# Tuning a minibinder against a Toprim domain-containing protein

The binder covered a surface in the C-terminal part of its target, a Toprim domain-containing protein: a strand with backbone groups available for pairing, the neighbouring helices and the tail of the chain. The 64-residue minibinder met this surface mainly through three strands.

Target sequence: MKEQNNRGGPVVSDERVIIVEGGSDKKRLARILVEPVKIICTNGTVSPYRLEELLAPYEEHELFVFVDADEDGEKTRVLFKREFPEAIHLYTEKVYREVETTPYQVLATILQGADFKIRPEFLL

Starting binder sequence: QWERFTRYGFILTDRKGKSLHQLLGNSVPTEEEARRIVQAIHDAFPERFPEARLVSGTMERRVQ

Here is the predicted structure of the unmutated complex.
Amino acid sequence: MKEQNNRGGPVVSDERVIIVEGGSDKKRLARILVEPVKIICTNGTVSPYRLEELLAPYEEHELFVFVDADEDGEKTRVLFKREFPEAIHLYTEKVYREVETTPYQVLATILQGADFKIRPEFLL
Amino acid sequence: QWERFTRYGFILTDRKGKSLHQLLGNSVPTEEEARRIVQAIHDAFPERFPEARLVSGTMERRVQ
Repeated sequence: MKEQNNRGGPVVSDERVIIVEGGSDKKRLARILVEPVKIICTNGTVSPYRLEELLAPYEEHELFVFVDADEDGEKTRVLFKREFPEAIHLYTEKVYREVETTPYQVLATILQGADFKIRPEFLL
Repeated sequence: QWERFTRYGFILTDRKGKSLHQLLGNSVPTEEEARRIVQAIHDAFPERFPEARLVSGTMERRVQ
């Protein structure tokens, strides 16, 4: 009676995408993450049409929204909650406001809490 | 419906300004409890780690 269909433990998806606002945000996250995590940038105001166009290649991917804690970032999150309700939202601490200005150790904590694999130099 | 999940960690800083960080375990559910743990760690090693900071990360996702 030991018919197991486990094939490797917990599901770890290599098909994940993190959406950030700009290239500096992408650069900071890429320094922490173990490949192959896709990171794409909105690069400004996002309309529903542009968002669908931007994410069309990632239809099968799990989406993580990691944008700034400001008015434009909140508009982006509202749009994601409406158009991509399965997307997961990551937040930095309020005091930092932006991904770009969040310390690497704080970013690592956020990402590790969402089950991303973190490069060893950010682990204890 | 949308639920928020917060994970806590800490940063210890030594006398030379080098920092170490660690995620606290999954069983630390509140900021108050996390602060007590970090304070206890700091109190145990005050000369080696004169500074300790609580850090956190929040994830939000739709639940059924």

All structures and binding outcomes here were computed, and none was checked by experiment. Each round mutated the parent sequence, meaning the best design so far, and was judged against it. Mutations always refer to the binder.

## Round 1: R4V and L54N

The R4V/L54N form of the binder was predicted to grip the target far less tightly. In the first strand, binder R4 had rested against target Y91, while binder L54 had no steady partner. The variant could not be placed reliably on the target, leaving it unclear which mutation did the harm.

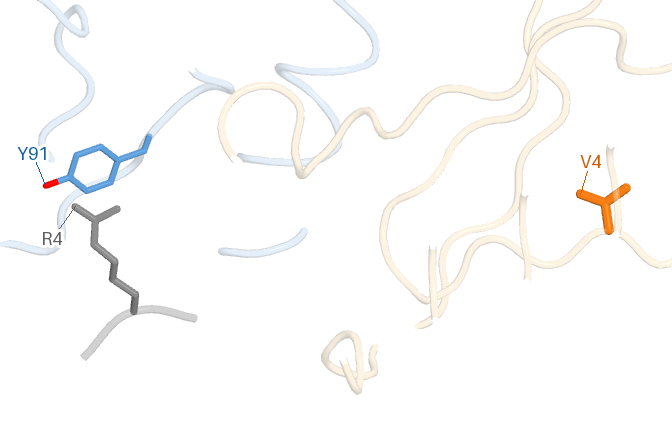
R4V overlaid on the parent's pose near target Y91, with the old side chain gray, the new one orange and the target blue. Each close-up shows one of several predicted models, with close polar atoms joined by dashes; the text goes by what most predictions agree on, which may be fewer bonds.

## Round 2: H21I and G57V

With H21I and G57V, the binder's predicted hold tightened greatly. In the second strand, binder H21 had touched target Q105, A108 and F122. Isoleucine kept these partners, added target T109 and L123, and formed backbone hydrogen bonds with target F122 and L124. In the third strand, binder V57 settled against target T109, I110 and G113, where glycine had only skimmed the surface.

Both new residues are nonpolar and β-branched, so they plausibly supported the strands while covering the target helix, though their contributions could not be separated. Binder R7 also gained a salt bridge to target D115. Both mutations entered the parent sequence.

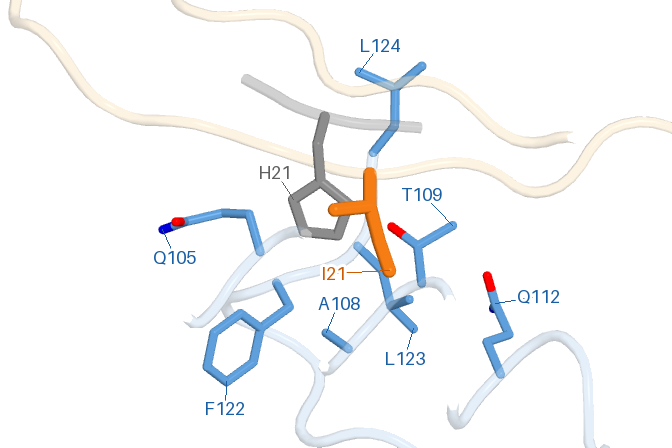
H21I among target Q105, A108, T109, F122, L123 and L124.

## Round 3: E60I and R61L

The change was E60I with R61L, and the modelled hold became far looser. Binder E60 had made a salt bridge to target K81, a hydrogen bond to Y91 and a backbone pairing with H89, while binder R61 lay against target I88. No dependable pose emerged. Isoleucine cannot replace a carboxylate's polar interactions, a likely part of the cost.

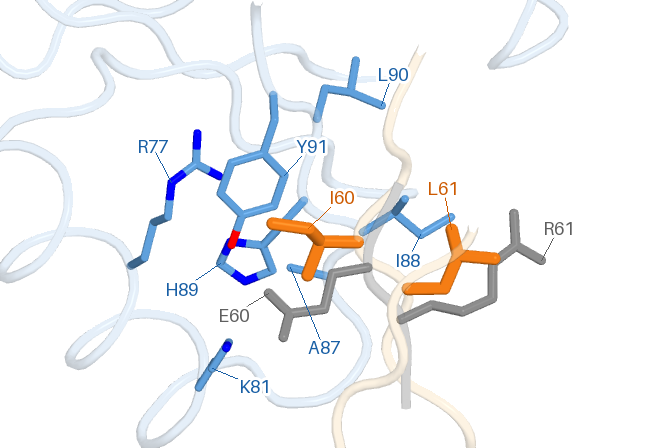
E60I and R61L overlaid on the parent's pose near target K81, I88, H89 and Y91.

## Round 4: I21Q and R53K

Predicted affinity for the I21Q/R53K variant went down sharply. Of isoleucine's partners, binder Q21 kept only target L123. Binder R53 had formed a salt bridge with target E93 and a hydrogen bond with Y96, and lysine held neither. Positive charge alone apparently could not stand in for arginine's broad guanidinium group.

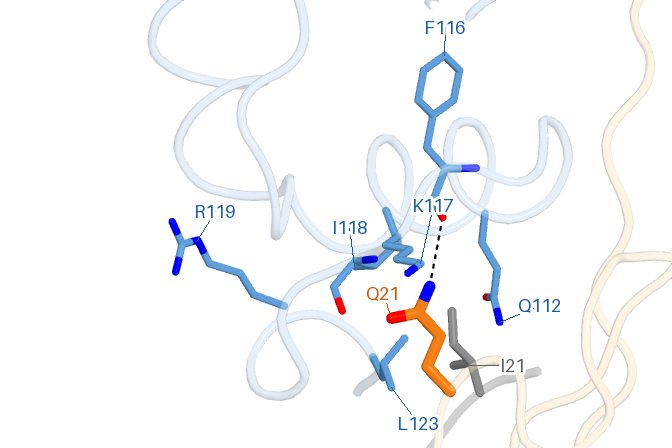
I21Q near target Q112, I118 and L123, with the old binder overlaid on the new pose.

## Round 5: Q22V and R61N

The Q22V/R61N binder was predicted to grip much less tightly. Binder position 22 lost its contact with target L124, and the short N61 only grazed target I88, where arginine had rested. Binder F10 and L12 also let go of target L124, suggesting a wider disturbance around the tail.

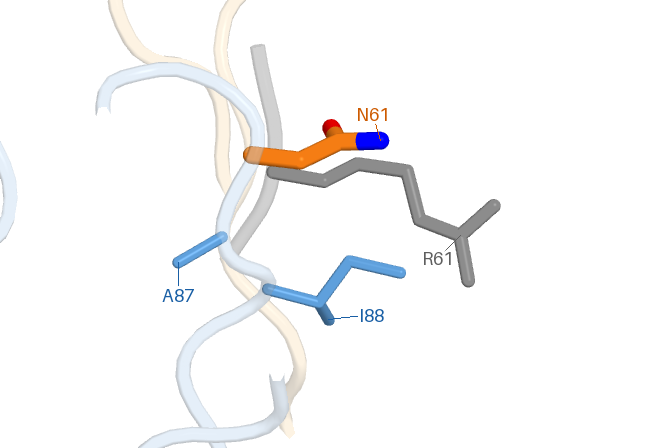
R61N beside target A87 and I88.

## Round 6: I21N and L23F

With I21N and L23F, the computed hold loosened greatly. Binder N21 gained a hydrogen bond to target T109 but gave up isoleucine's nonpolar contacts and its backbone pairing with target L124. Binder F23 stayed against target Q112 and G113, adding a backbone hydrogen bond to Q112. The new polar bonds seemingly did not repay the lost packing.

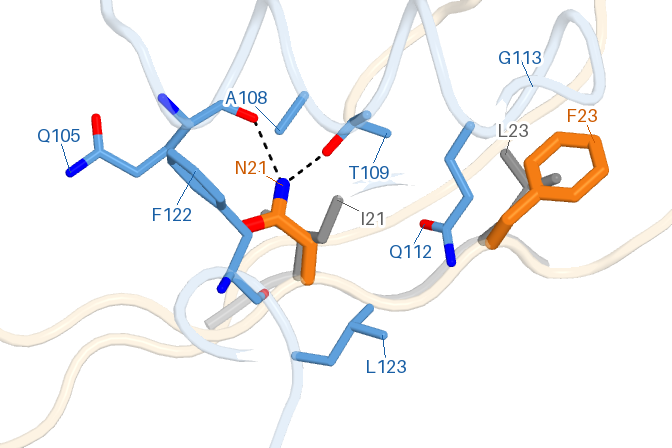
I21N and L23F near target T109, Q112, G113 and F122.

## Round 7: I21F and V57G

Introducing I21F and V57G left the predicted hold far looser. Binder F21 touched only target T109, perhaps because its rigid ring fitted poorly between helix and tail. Restoring glycine at binder position 57 removed the side chain that had covered target T109, I110 and G113. The salt bridge from binder R7 to target D115 disappeared too.

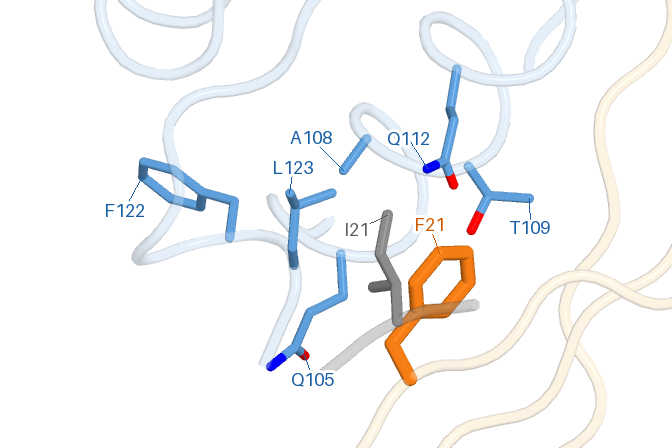
I21F among target Q105, A108, T109 and F122.

## Round 8: R53Y and R61A

Predicted affinity for the R53Y/R61A variant went down. Binder Y53 kept neither of arginine's links to target E93 and Y96, and binder A61 scarcely reached target I88. Binder R62 also lost a salt bridge to target E86, so reduced charge pairing along the third strand probably contributed.

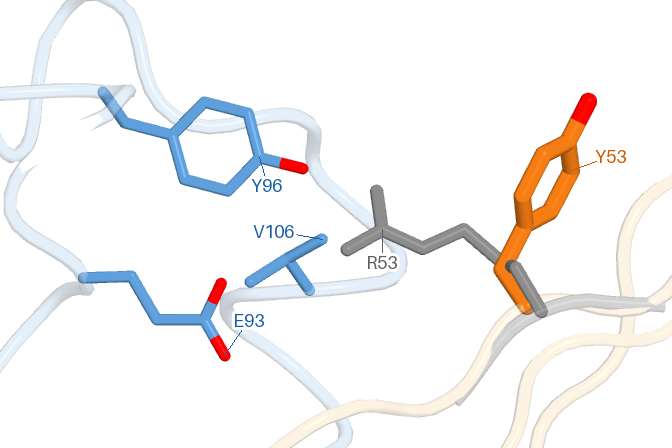
R53Y near target E93, Y96 and V106.

## Round 9: R53E and L54A

The R53E/L54A form was modelled as gripping far less tightly. Binder E53 lost the bonds to target E93 and Y96 and merely brushed V106, consistent with repulsion between the glutamates. Binder L54 had only a faint contact with target E93 to lose. Elsewhere, contacts with the tail rearranged, and binder R7 released target G113 and D115.

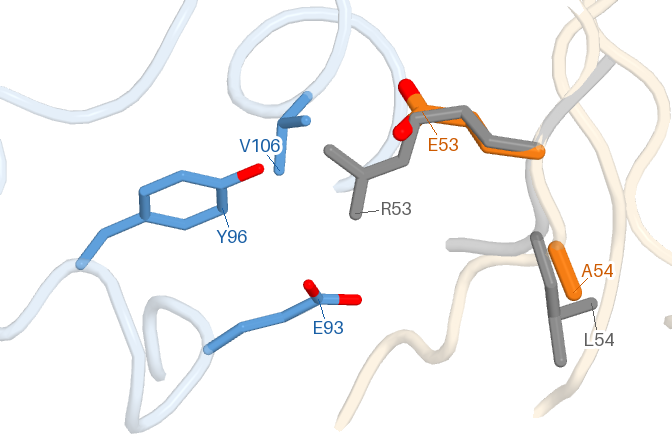
R53E and L54A near target E93, Y96 and V106.

## Round 10: L20S and L23W

With L20S and L23W, the expected hold loosened markedly. Binder L20 had lain along target F122, L123 and L124, whereas the small, polar serine hardly met L123. Binder W23 kept target G113, reached T109 and hydrogen-bonded to Q112, but binder F10 and L12 lost target L124. Uncovering the nonpolar tail may have outweighed the new contacts.

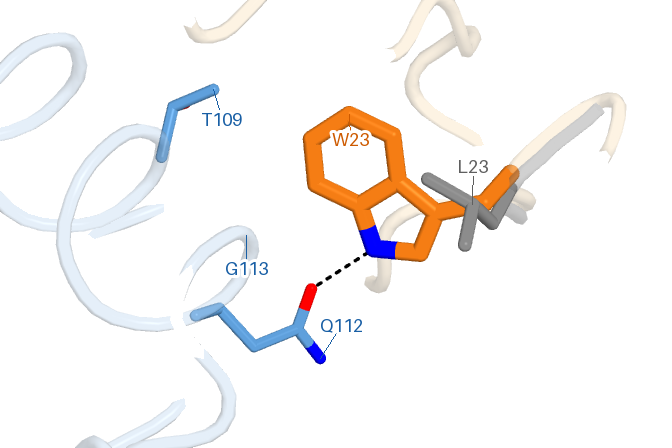
L23W near target T109, Q112 and G113, with the old binder overlaid on the new pose.

## Round 11: W2V and I21L

The mutations were W2V and I21L, and their predicted effect was a far looser hold. Binder W2 had leaned on target K81 and P85, while binder I21 joined helix and tail. The variant had no trustworthy placement, so the loss of the large ring could not be separated from leucine's altered branching.

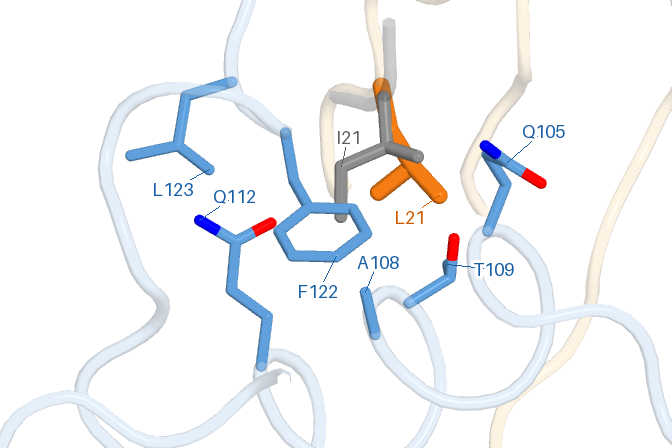
I21L overlaid on the parent's pose among target Q105, A108, T109 and F122.

## Round 12: R53K and E60T

Predicted affinity for the R53K/E60T variant fell steeply, and its position on the target was uncertain. The original residues had formed salt bridges with target E93 and K81, respectively. Lysine had not maintained the former in round 4, and threonine lacks the charge for the latter, so both links were plausibly lost.

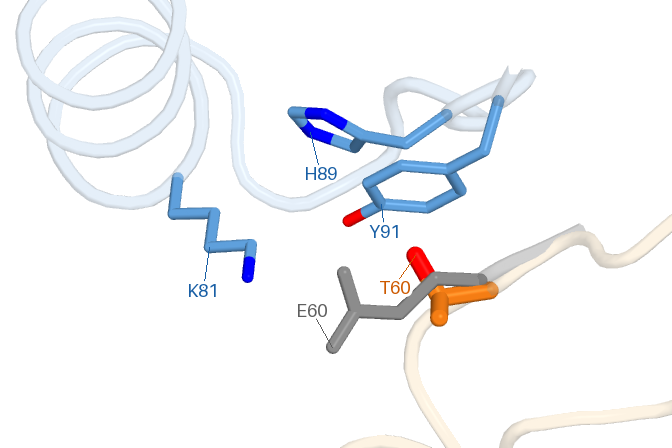
E60T near target K81, H89 and Y91.

## Round 13: W2I and M59W

The W2I/M59W binder was predicted to grip far less tightly. Binder M59 had fitted against target L90, G113 and A114. Tryptophan may have crowded that site while binder I2 offered less surface to target K81 and P85, but there was no reliable pose to confirm either idea.

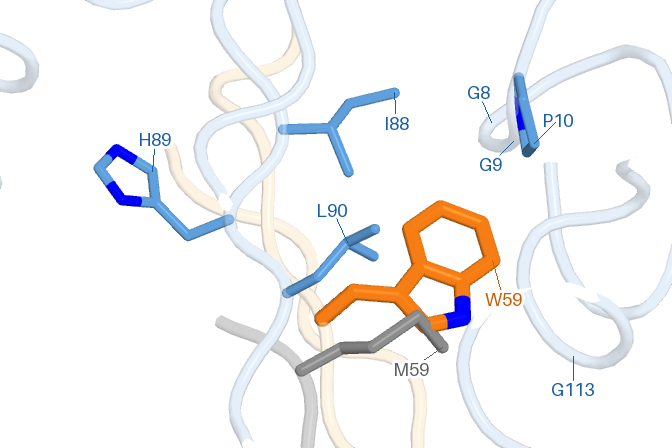
M59W near target I88, H89, L90 and G113.

## Round 14: L20E and Q22F

With L20E and Q22F, the modelled hold loosened greatly. Binder E20 kept target L124 but lost F122 and L123, a nonpolar patch probably ill suited to a charge. Binder F22 found no lasting partner where glutamine had touched target L124, and binder F10 and L12 again lost that residue.

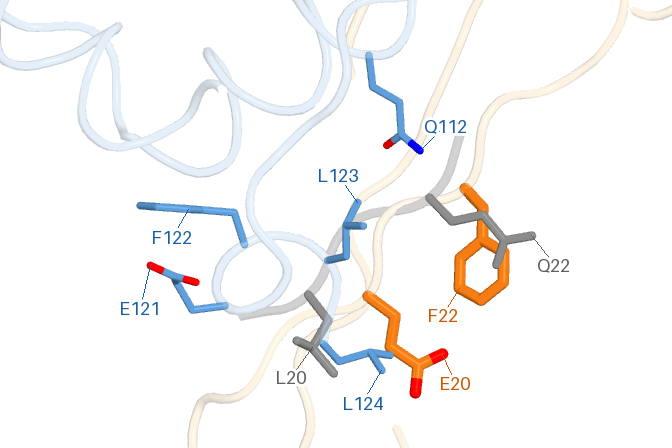
L20E and Q22F beside target E121, F122, L123 and L124.

## Round 15: I21V and E60W

Combining I21V with E60W made the predicted hold far looser, and no convincing complex emerged. Valine offers less surface than isoleucine to the site around target A108 and F122, and tryptophan cannot form a salt bridge with target K81. Either could have contributed.

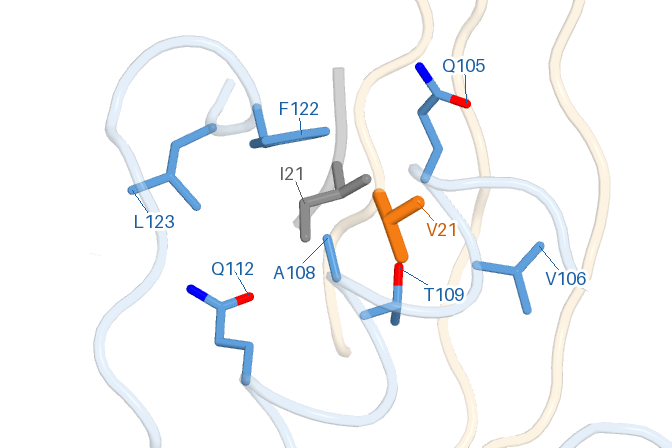
I21V overlaid on the parent's pose among target Q105, A108, T109 and F122.

## Round 16: W2Q and E60W

Predicted affinity for the W2Q/E60W variant dropped sharply. Binder W2 and E60 had both contacted target K81, one through packing and the other through charge. Replacing them together may have freed that end of the interface, although the pose was too uncertain to interpret.

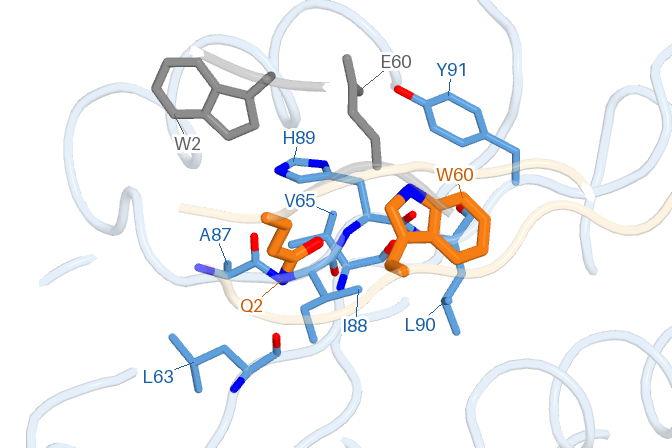
E60W and W2Q overlaid on the parent's pose near target I88, H89 and Y91.

## Round 17: T58I and M59I

The T58I/M59I form was predicted to grip the target more tightly. The contacts did not explain this. Binder I58 lost threonine's backbone pairing with target Y91 and only skimmed that strand, while binder I59 kept target A114 but lost L90 and G113. Isoleucine's preference for strands may have steadied the binder itself. Both mutations were carried into the parent sequence.

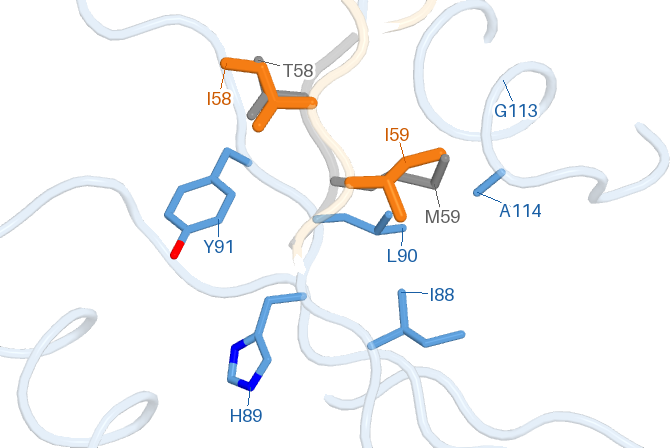
T58I and M59I near target H89, L90, Y91, G113 and A114.

## Round 18: F10Y and V57F

With F10Y and V57F, the predicted hold loosened. Binder Y10 retained little of phenylalanine's contact with target L124. Binder F57 met target T109, I110 and G113, just as valine had. Although binder I58 regained backbone pairing with target Y91, binder R7 and I11 lost target D115 and V106, respectively, hinting that added bulk shifted the sheet.

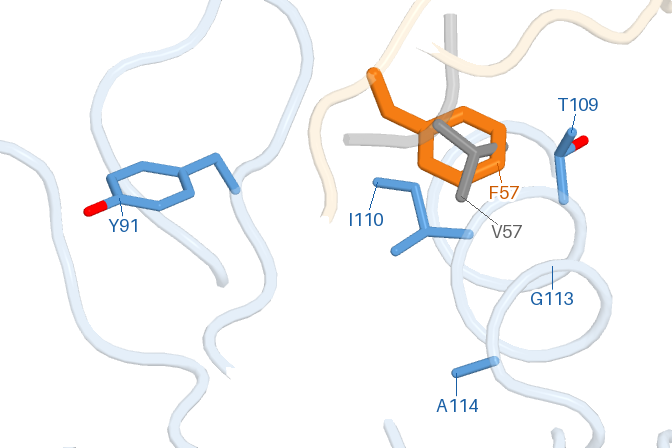
V57F against target T109, I110 and G113.

## Round 19: L20I and I58L

The change was L20I with I58L, and the computed hold became looser. Binder L58 made fuller contact with target Y91, but binder I20 lost target F122 and L123, keeping only L124. Binder F10, L12 and I21 also lost tail contacts. Since leucine and isoleucine are isomers, shape appeared to matter beyond hydrophobicity.

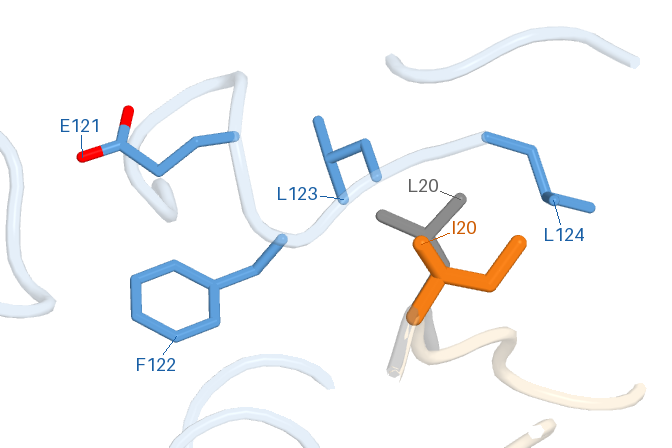
L20I beside target F122, L123 and L124.

## What this target wants from a binder

The best design came from round 17 and carried H21I, G57V, T58I and M59I. Its interface was modelled with confidence, and its predicted binding was far better than that of the starting design.

Final binder sequence: QWERFTRYGFILTDRKGKSLIQLLGNSVPTEEEARRIVQAIHDAFPERFPEARLVSVIIERRVQ

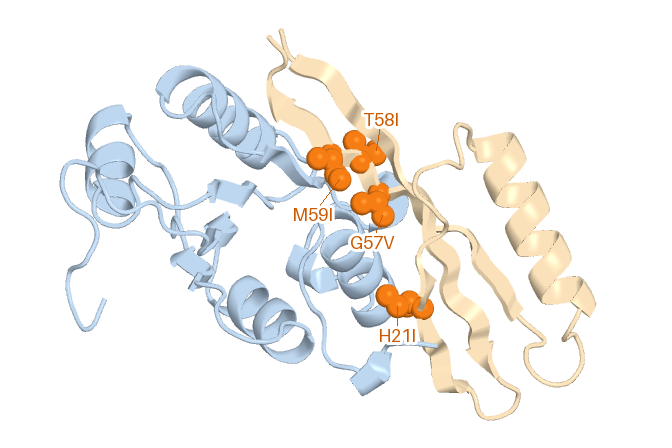
The final complex, with the target pale blue, the binder pale orange and the side chains that differ from the start as orange spheres.

The predictions favored medium-sized nonpolar side chains at the target's helix and tail. Binder I21 bridged the two and paired its backbone with the tail, binder L20 covered target F122 to L124, and binder F10, L12 and Q22 gathered around target L124. In the third strand, the favored combination was a compact valine at 57, facing target T109, I110 and G113, followed by isoleucines at 58 and 59.

Around this core, the predictions favored matched charges: binder R7 with target D115, binder R53 with target E93, binder E60 with target K81, and binder R62 with target E86. They also favored keeping binder W2 against target K81 and P85, and binder R61 against target I88. Every variant that replaced W2 or E60 lacked a reliable pose.

Disfavored designs included those that replaced binder I21 or L20, even conservatively, exchanged R53, or put aromatic rings at 23, 57 or 59. Because mutations always came in pairs, these preferences remained inferences, firmest where several different substitutions pointed the same way.